Antibody Fv variants against UPF0122 protein FN1394

The target was UPF0122 protein FN1394 from Fusobacterium nucleatum. The site was a largely helical surface with a few loop residues, carrying a mixture of acidic, basic and hydrophobic side chains. All structures and binding outcomes described here were computed rather than measured.

Target sequence: MILDEFVEIANLLEIYSSLLSEKQKEYLEDHFENDLSLSEIAKNNNVSRQAIYDNIKRGVALLYDYEDKLKFYQMKKNIRKELVDLKEDFTKENLEKIIENLL

Starting Fv: VH: EVQLVQSGAEVKKPGSSVKVSCKASGGTFSSYAISWVRQAPGQGLEWMGGIDPEDGTANYAQKFQGRVTITADESTSTAYMELSSLRSEDTAVYYCARPDPFGGGIMIWGQGTLVTVSS VL: NFMLTQPHSVSESPGKTVTISCTRSSGSIGDDFVYWYQQRPGSAPTTVIYRNNKRPSGVPDRFSGSIDSSSNSASLTISGLKTEDEADYYCQSAGDSIAALVFGGGTKLTVL

Computed backbone of the complex, before any changes:
């Protein structure tokens, strides 16, 4: 859904922002983390709203390309699920299995 | 869960105008552009235009420039598409669609509104 | 300006796998995300693949999307075909302006 997509982009940005150009990182953080509108970002940077939109669109595409190749977000989700499951059935065996799978 | 509910079918005469509404329910409307896509009988999907609800800026396909007006009312979560100077080839099903933010595609489709232009 | 070209029709038997291609005429297929829409007769389209390879909630995992840079194309793959998969399928990428969309011509899938 669109709301789930917005949260997904924010999570990818948290993981991959250092791989973006400094301006691209700034614009994505302004919009997705700091809740600035495209018009506000454009005014703050003295550029057109279209230029901001195009830059954010490209940045989102890069975030998804990085995830397709590296899968760090998927890995984090999988590990989180394993740790939550461990909380519900905490044994040395289950902990050791998680550790072994991370090698 | 977001749904897009469109106004009912219309029968129009050539030279007249039609205004189709598209109401969003089950979610926020104000943060998203709405696109309008039409489909003539037996034909494919054709983008007409869209509106950015943030600043009310509309973009139109060149084919429809000057005949189509797309507006939005955030207070009622409703978008509108008005097509003027109707011709028989404007007979089509008209869809509103909620785009994927910054993705450049569509996540949610309205049910469609049949507009028949008959002479 | 670019076009997206799809085969007019494809057919395959229940239980088999079908692949529908979507070839971009200019620029790189990777420049913009590819979306896939399913349209059953008499119904509105529904999104079955977004952002190249993601499935919306409720879409079965037998639907998958992929991108091939070498052929400058995208593909929709449907495995374990069912008779309810019989529909028209459209690919789509973003156009040049905010909210602009470029659609492929559509592919009729027949499940025999």
């Amino acid at each position: 859904m669109i709301l789930d997509e917005f949260v997904e982009i924010a999570n990818l940005l948290e993981i991959y922002s250092s791989l973006l150009s400094e301006k691209q990182k700034e614009y994505l953080e302004d919009h997705f983390e700091n809740d600035l509108s495209l018009s506000e970002i454009a005014k703050n940077n003295n550029v057109s709203r279209q230029a901001i939109y195009d830059n954010i669109k490209r940045g989102v595409a890069l975030l998804y390309d990085y995830e397709d190749k590296l899968k760090f977000y998927q890995m984090k989700k999988n590990i989180r699920k394993e740790l939550v499951d461990l909380k519900e059935d905490f044994t040395k065996e289950n902990l050791e299995k998680i550790i072994e799978n991370l090698l | 869960e977001v749904q897009l509910v469109q106004s009912g079918a219309e029968v129009k005469k050539p030279g007249s105008s039609v205004k189709v509404s598209c109401k969003a329910s089950g979610g926020t409307f104000s943060s998203y552009a709405i696109s309008w896509v039409r489909q003539a009988p037996g034909q494919g999907l054709e983008w007409m235009g869209g509106i950015d609800p943030e600043d009310g800026t509309a973009n139109y396909a060149q084919k429809f420039q000057g005949r189509v007006t797309i507006t939005a009312d955030e207070s009622t979560s409703t978008a509108y598409m008005e097509l003027s100077s109707l011709r028989s080839e404007d007979t089509a099903v008209y869809y509103c669609a909620r785009p994927d933010p910054f993705g450049g595609g569509i996540m949610i489709w309205g049910q469609g509104t049949l507009v028949t232009v008959s002479s | 300006n670019f076009m997206l070209t799809q085969p007019h029709s494809v057919s395959e038997s229940p239980g088999k796998t079908v692949t529908i291609s979507c070839t971009r005429s200019s620029g790189s297929i990777g420049d913009d995300f590819v979306y896939w829409y399913q349209q059953r007769p008499g119904s509105a389209p529904t999104t079955v693949i977004y952002r190249n390879n993601k499935r919306p909630s409720g879409v079965p995992d037998r639907f998958s999307g992929s991108i091939d840079s070498s052929s400058n194309s995208a593909s929709l793959t449907i495995s374990g075909l069912k008779t309810e998969d019989e529909a028209d399928y459209y690919c789509q990428s973003a156009g040049d302006s905010i909210a602009a969309l470029v659609f492929g011509g559509g592919t009729k899938l027949t499940v025999l």

Numbering is sequential along each chain. Antibody residues are marked VH or VL, and unmarked residues belong to the target. Each design was made from, and compared with, the best one so far, called the baseline. In the starting baseline, acidic CDR-H2 residues surrounded R49, VH F102 in CDR-H3 lay against H31, F32, L38, Y53 and I56, and the light chain reached E5, Y53, K57 and Y64.

Design 1, VH P101E + VL R51L + VL I98N, was far inferior by the score. VH P101 had only grazed I9, whereas VL R51 had contacted E5, I9 and Y64, and VL I98 had rested on Q50 and Y53. The mutant could not be placed reliably on the target, so its contacts offered no explanation.

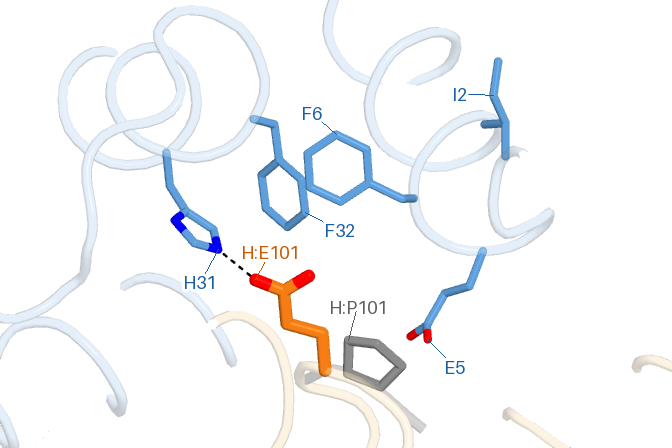
VH P101E is shown with target I2, E5, F6, H31 and F32, with the old side chain gray, the new one orange and target residues blue. Each close-up shows one of several predicted models, with close polar atoms joined by dashes; the text follows the consensus of the predictions, so the two can differ.

With VH F102D + VL Y50D, design 2, computed binding went down sharply. The mutations removed the ring that met five target residues and put an acid where VL Y50 had touched E5. No dependable pose emerged, although lost hydrophobic packing and charge repulsion were both plausible causes.

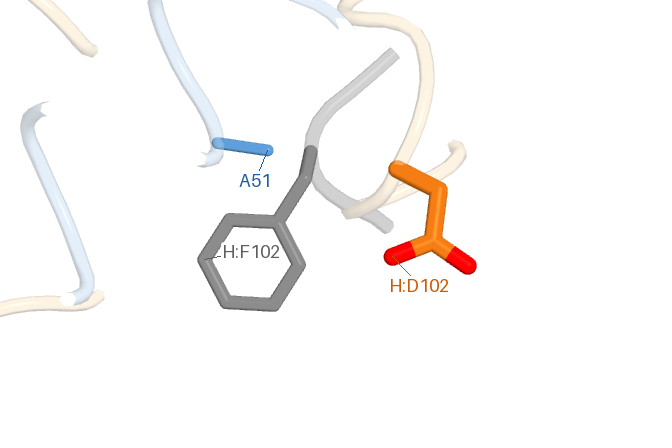
VH F102D is shown with target A51, the old binder overlaid on the new pose.

Design 3, VH D55L + VL D32Y + VL R51Y, was predicted to diminish binding slightly. VH L55 and VL Y32 still touched R49 and K57, respectively, but could not form the former salt bridges. VL Y51 stayed against Y64 and hydrogen-bonded to E5. The pose shifted, and new contacts may have partly offset the lost charge pairs.

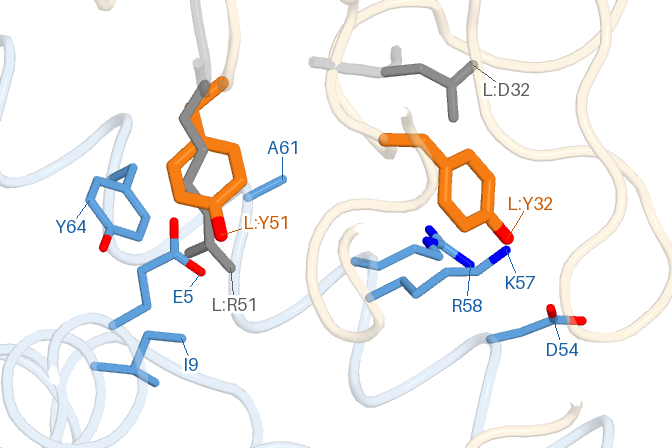
VL R51Y + VL D32Y are shown with target E5, I9, D54, K57, R58, A61 and Y64.

Design 4, VH S30R + VH D100S, was superior by the score and became the baseline. VH D100 in CDR-H3 had held a negative charge close to E5, and serine replaced that pairing with a hydrogen bond. VH position 30 made no stable contact before or after. Relief of repulsion was therefore the likelier explanation, though neither mutation was tested alone.

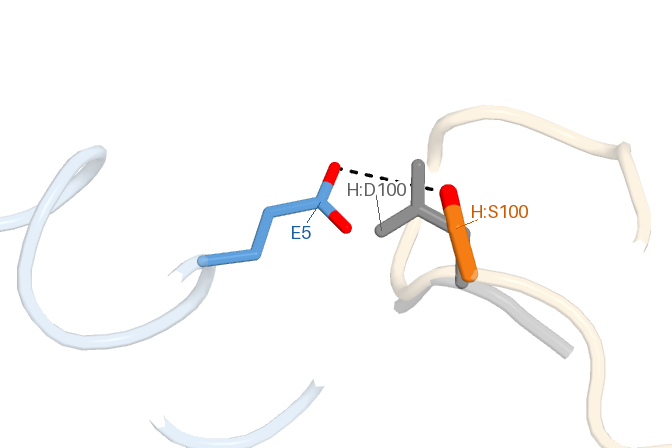
VH D100S is shown beside target E5.

In design 5, VH E54A + VH S100N + VL I98Q, computed binding went up greatly, and all three mutations were carried forward. VH A54 gave up a salt bridge to R49 and a hydrogen bond to the L38 backbone, while VH N100 rested against E5. VL Q98 in CDR-L3 kept the Y53 contact and added a hydrogen bond to R49. CDR-H1 also gained contacts with D4, F6 and D35. Thinning the crowded CDR-H2 acids while giving R49 a neutral partner may have helped.

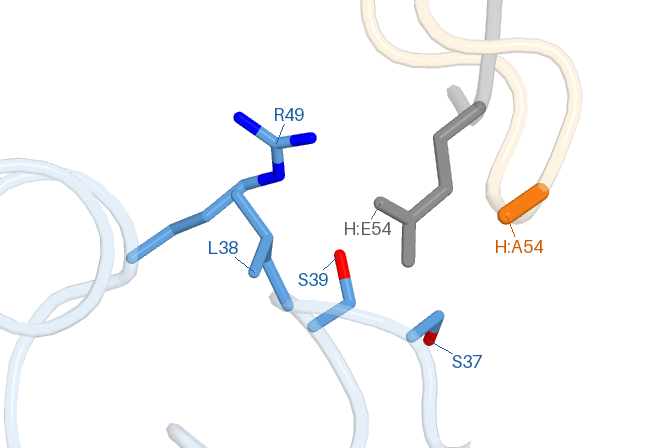
VH E54A is shown with target S37, L38, S39 and R49.

Design 6, VH S31H + VH T57A + VL Q98E, left computed binding about unchanged and was not kept. VH H31 added a hydrogen bond to D35. At R49, VH A57 lost a hydrogen bond while VL E98 turned another into a salt bridge, so gains and losses may have cancelled.

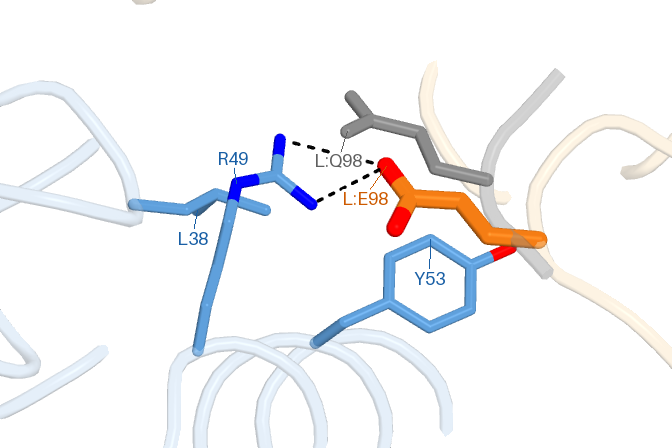
VL Q98E is shown with target L38, R49 and Y53.

VH D55K + VL Q98M, design 7, was predicted to diminish binding severely. VH D55 had formed a salt bridge with R49 and hydrogen bonds to the side chain and backbone of S39. In a shifted pose, the lysine paired with D35 instead, and VL M98 lacked the hydrogen bond to R49. A positive charge probably suited the surroundings of this arginine poorly.

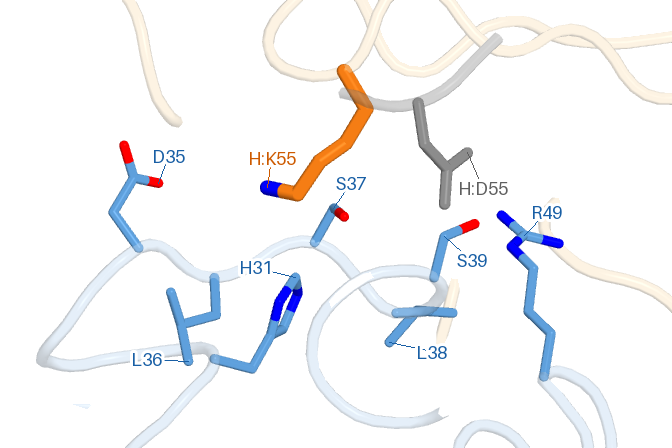
VH D55K is shown with target H31, D35, L36, S37, L38, S39 and R49.

Design 8, VH T57A + VL Q98E, was roughly level with the baseline by the score and did not replace it. It repeated the exchange of bonds at R49 seen in design 6. The matching outcome suggested that VH S31H had added little there.

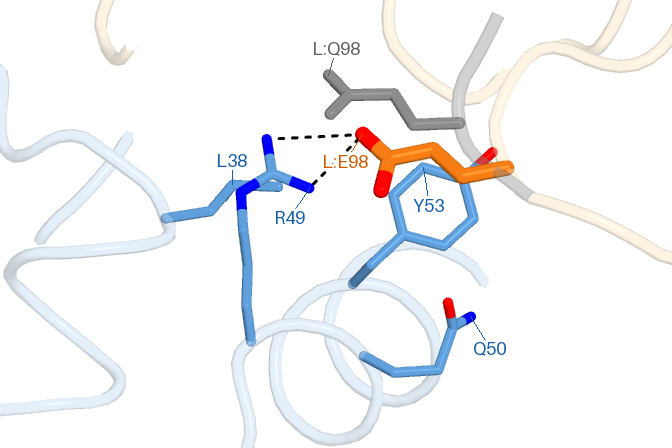
VL Q98E is shown with target L38, R49, Q50 and Y53.

For design 9, VH D55S + VH T57Q, computed binding fell steeply. VH S55 only brushed R49, VH Q57 made no lasting contact, and the pose moved. Both earlier side chains had bonded to R49, so polarity alone apparently could not replace their charge and geometry.

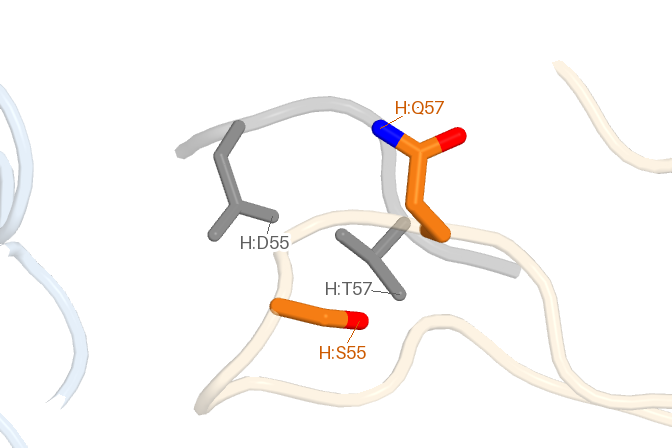
VH D55S + VH T57Q are shown with the old binder overlaid on the new pose and no target residue near enough to draw.

Design 10, VH S31H + VH G103T, was predicted to boost binding slightly and became the baseline. VH H31 retained the F6 contact and hydrogen-bonded to D35, while VH T103 reached Y64 from a position where glycine had made no stable contact. Designs 6 and 8 pointed tentatively to the threonine as the source of the gain, but it was not isolated.

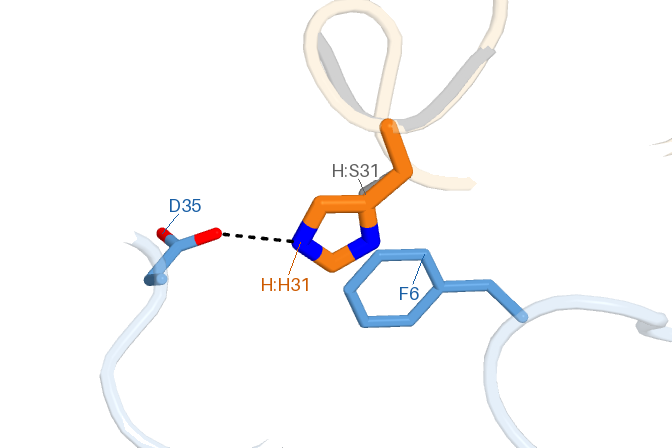
VH S31H is shown with target F6 and D35.

Design 11, VH Y32I + VH D55Q + VL R51N, was inferior by the score. VH I32 lost the hydrogen bonds to D4 and the backbone of E5 and F6, and VL N51 kept Y64 but lost a salt bridge to E8. In an altered pose, VH Q55 exchanged its S39 bonds and R49 salt bridge for hydrogen bonds to R49 and Q50. Any of these losses could have contributed.

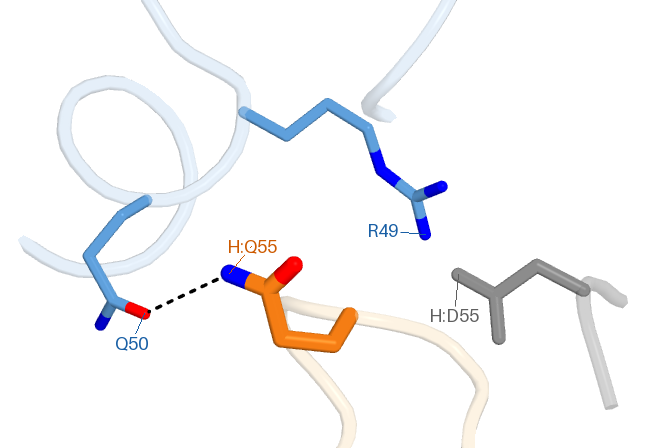
VH D55Q is shown with target R49 and Q50, the old binder overlaid on the new pose.

VH F102V + VH T103W, design 12, made little difference to computed binding, and the baseline stood. The smaller VH V102 kept I56, K57 and V60 but no longer reached H31, F32 or L38. VH W103 left Y64 for E5, I9 and V60, and its large ring may have compensated for the lost packing.

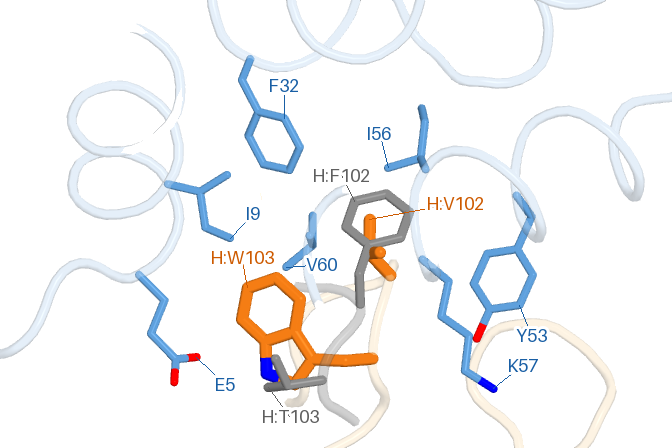
VH F102V + VH T103W are shown with target E5, I9, F32, Y53, I56, K57 and V60.

With VH A54E + VL Q98I, design 13, computed binding went down. Both mutations restored starting residues. VH E54 touched S37 without regaining its salt bridge, VL I98 lost the hydrogen bond to R49, and CDR-H1 lost its bonds to D35. This supported a role for one or both positions in the gain of design 5.

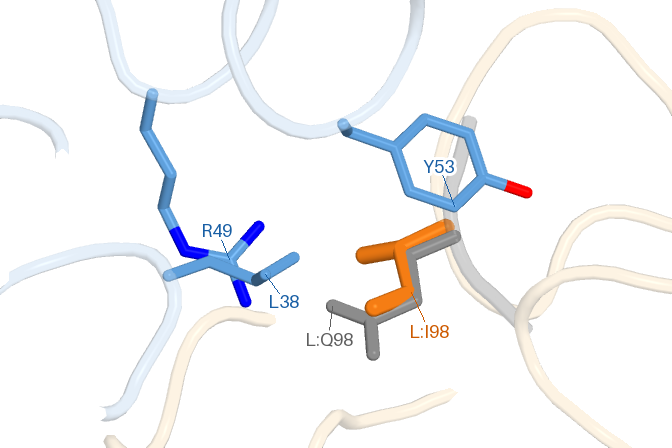
VL Q98I is shown with target L38, R49 and Y53.

Design 14, VL F33T + VL R51M, was comparable to the baseline by the score and was set aside. VL T33 lost the A61 contact, and VL M51 stayed against Y64 without the salt bridge to E8. Neither lost contact appeared essential.

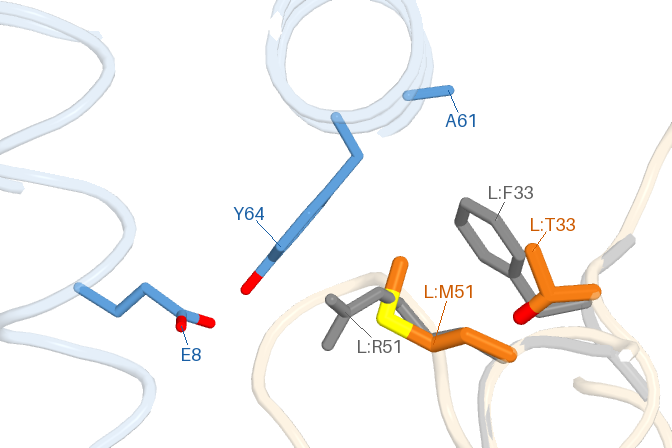
VL R51M + VL F33T are shown with target E8, A61 and Y64.

Design 15, VL D32E + VL Y50L, was predicted to leave binding much the same and was not adopted. The longer acid preserved the salt bridge to K57, and VL framework position 50 had no persistent contact with either side chain.

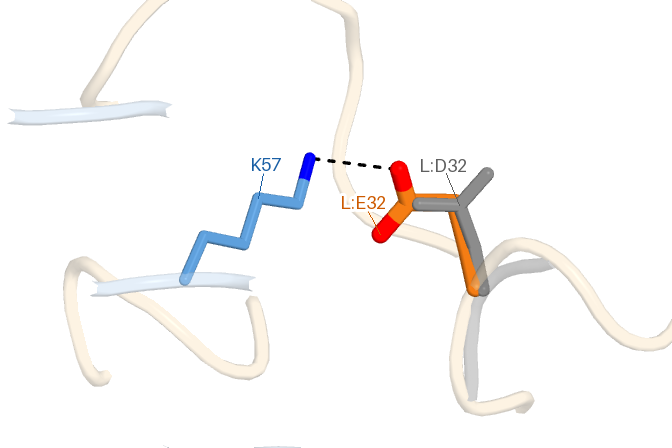
VL D32E is shown beside target K57.

The best overall was design 10, far superior to the start by the score and with a confidently predicted interface. It carried VH S30R + VH S31H + VH E54A + VH D100N + VH G103T + VL I98Q.

Final Fv: VH: EVQLVQSGAEVKKPGSSVKVSCKASGGTFRHYAISWVRQAPGQGLEWMGGIDPADGTANYAQKFQGRVTITADESTSTAYMELSSLRSEDTAVYYCARPNPFTGGIMIWGQGTLVTVSS VL: NFMLTQPHSVSESPGKTVTISCTRSSGSIGDDFVYWYQQRPGSAPTTVIYRNNKRPSGVPDRFSGSIDSSSNSASLTISGLKTEDEADYYCQSAGDSQAALVFGGGTKLTVL

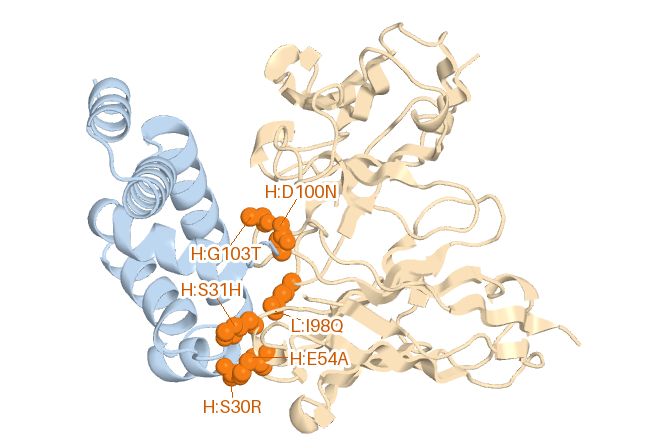
The final complex is shown with the target pale blue, the binder pale orange and side chains that differ from the start as orange spheres.

The predictions favored a polar network around R49, with acids at VH 52 and 55 and hydrogen-bonding side chains at VH 57 and VL 98. They also favored hydrophobic bulk at the CDR-H3 tip against I56 and V60, supplied by VH F102 or about equally by VH V102 with VH W103. A neutral polar residue at VH 100 suited E5. In the best model, VH R30, VH H31 and VH Y32 engaged D35, F6 and D4, and an acid at VL 32 paired with K57, while VL 33, 50 and 51 tolerated some change.

The predictions disfavored acids facing E5 or the hydrophobic patch, and VH E54 combined with VL I98. Every design that replaced VH D55 was also inferior by the score. Because mutations were always made in groups, these preferences for individual positions remained inferences.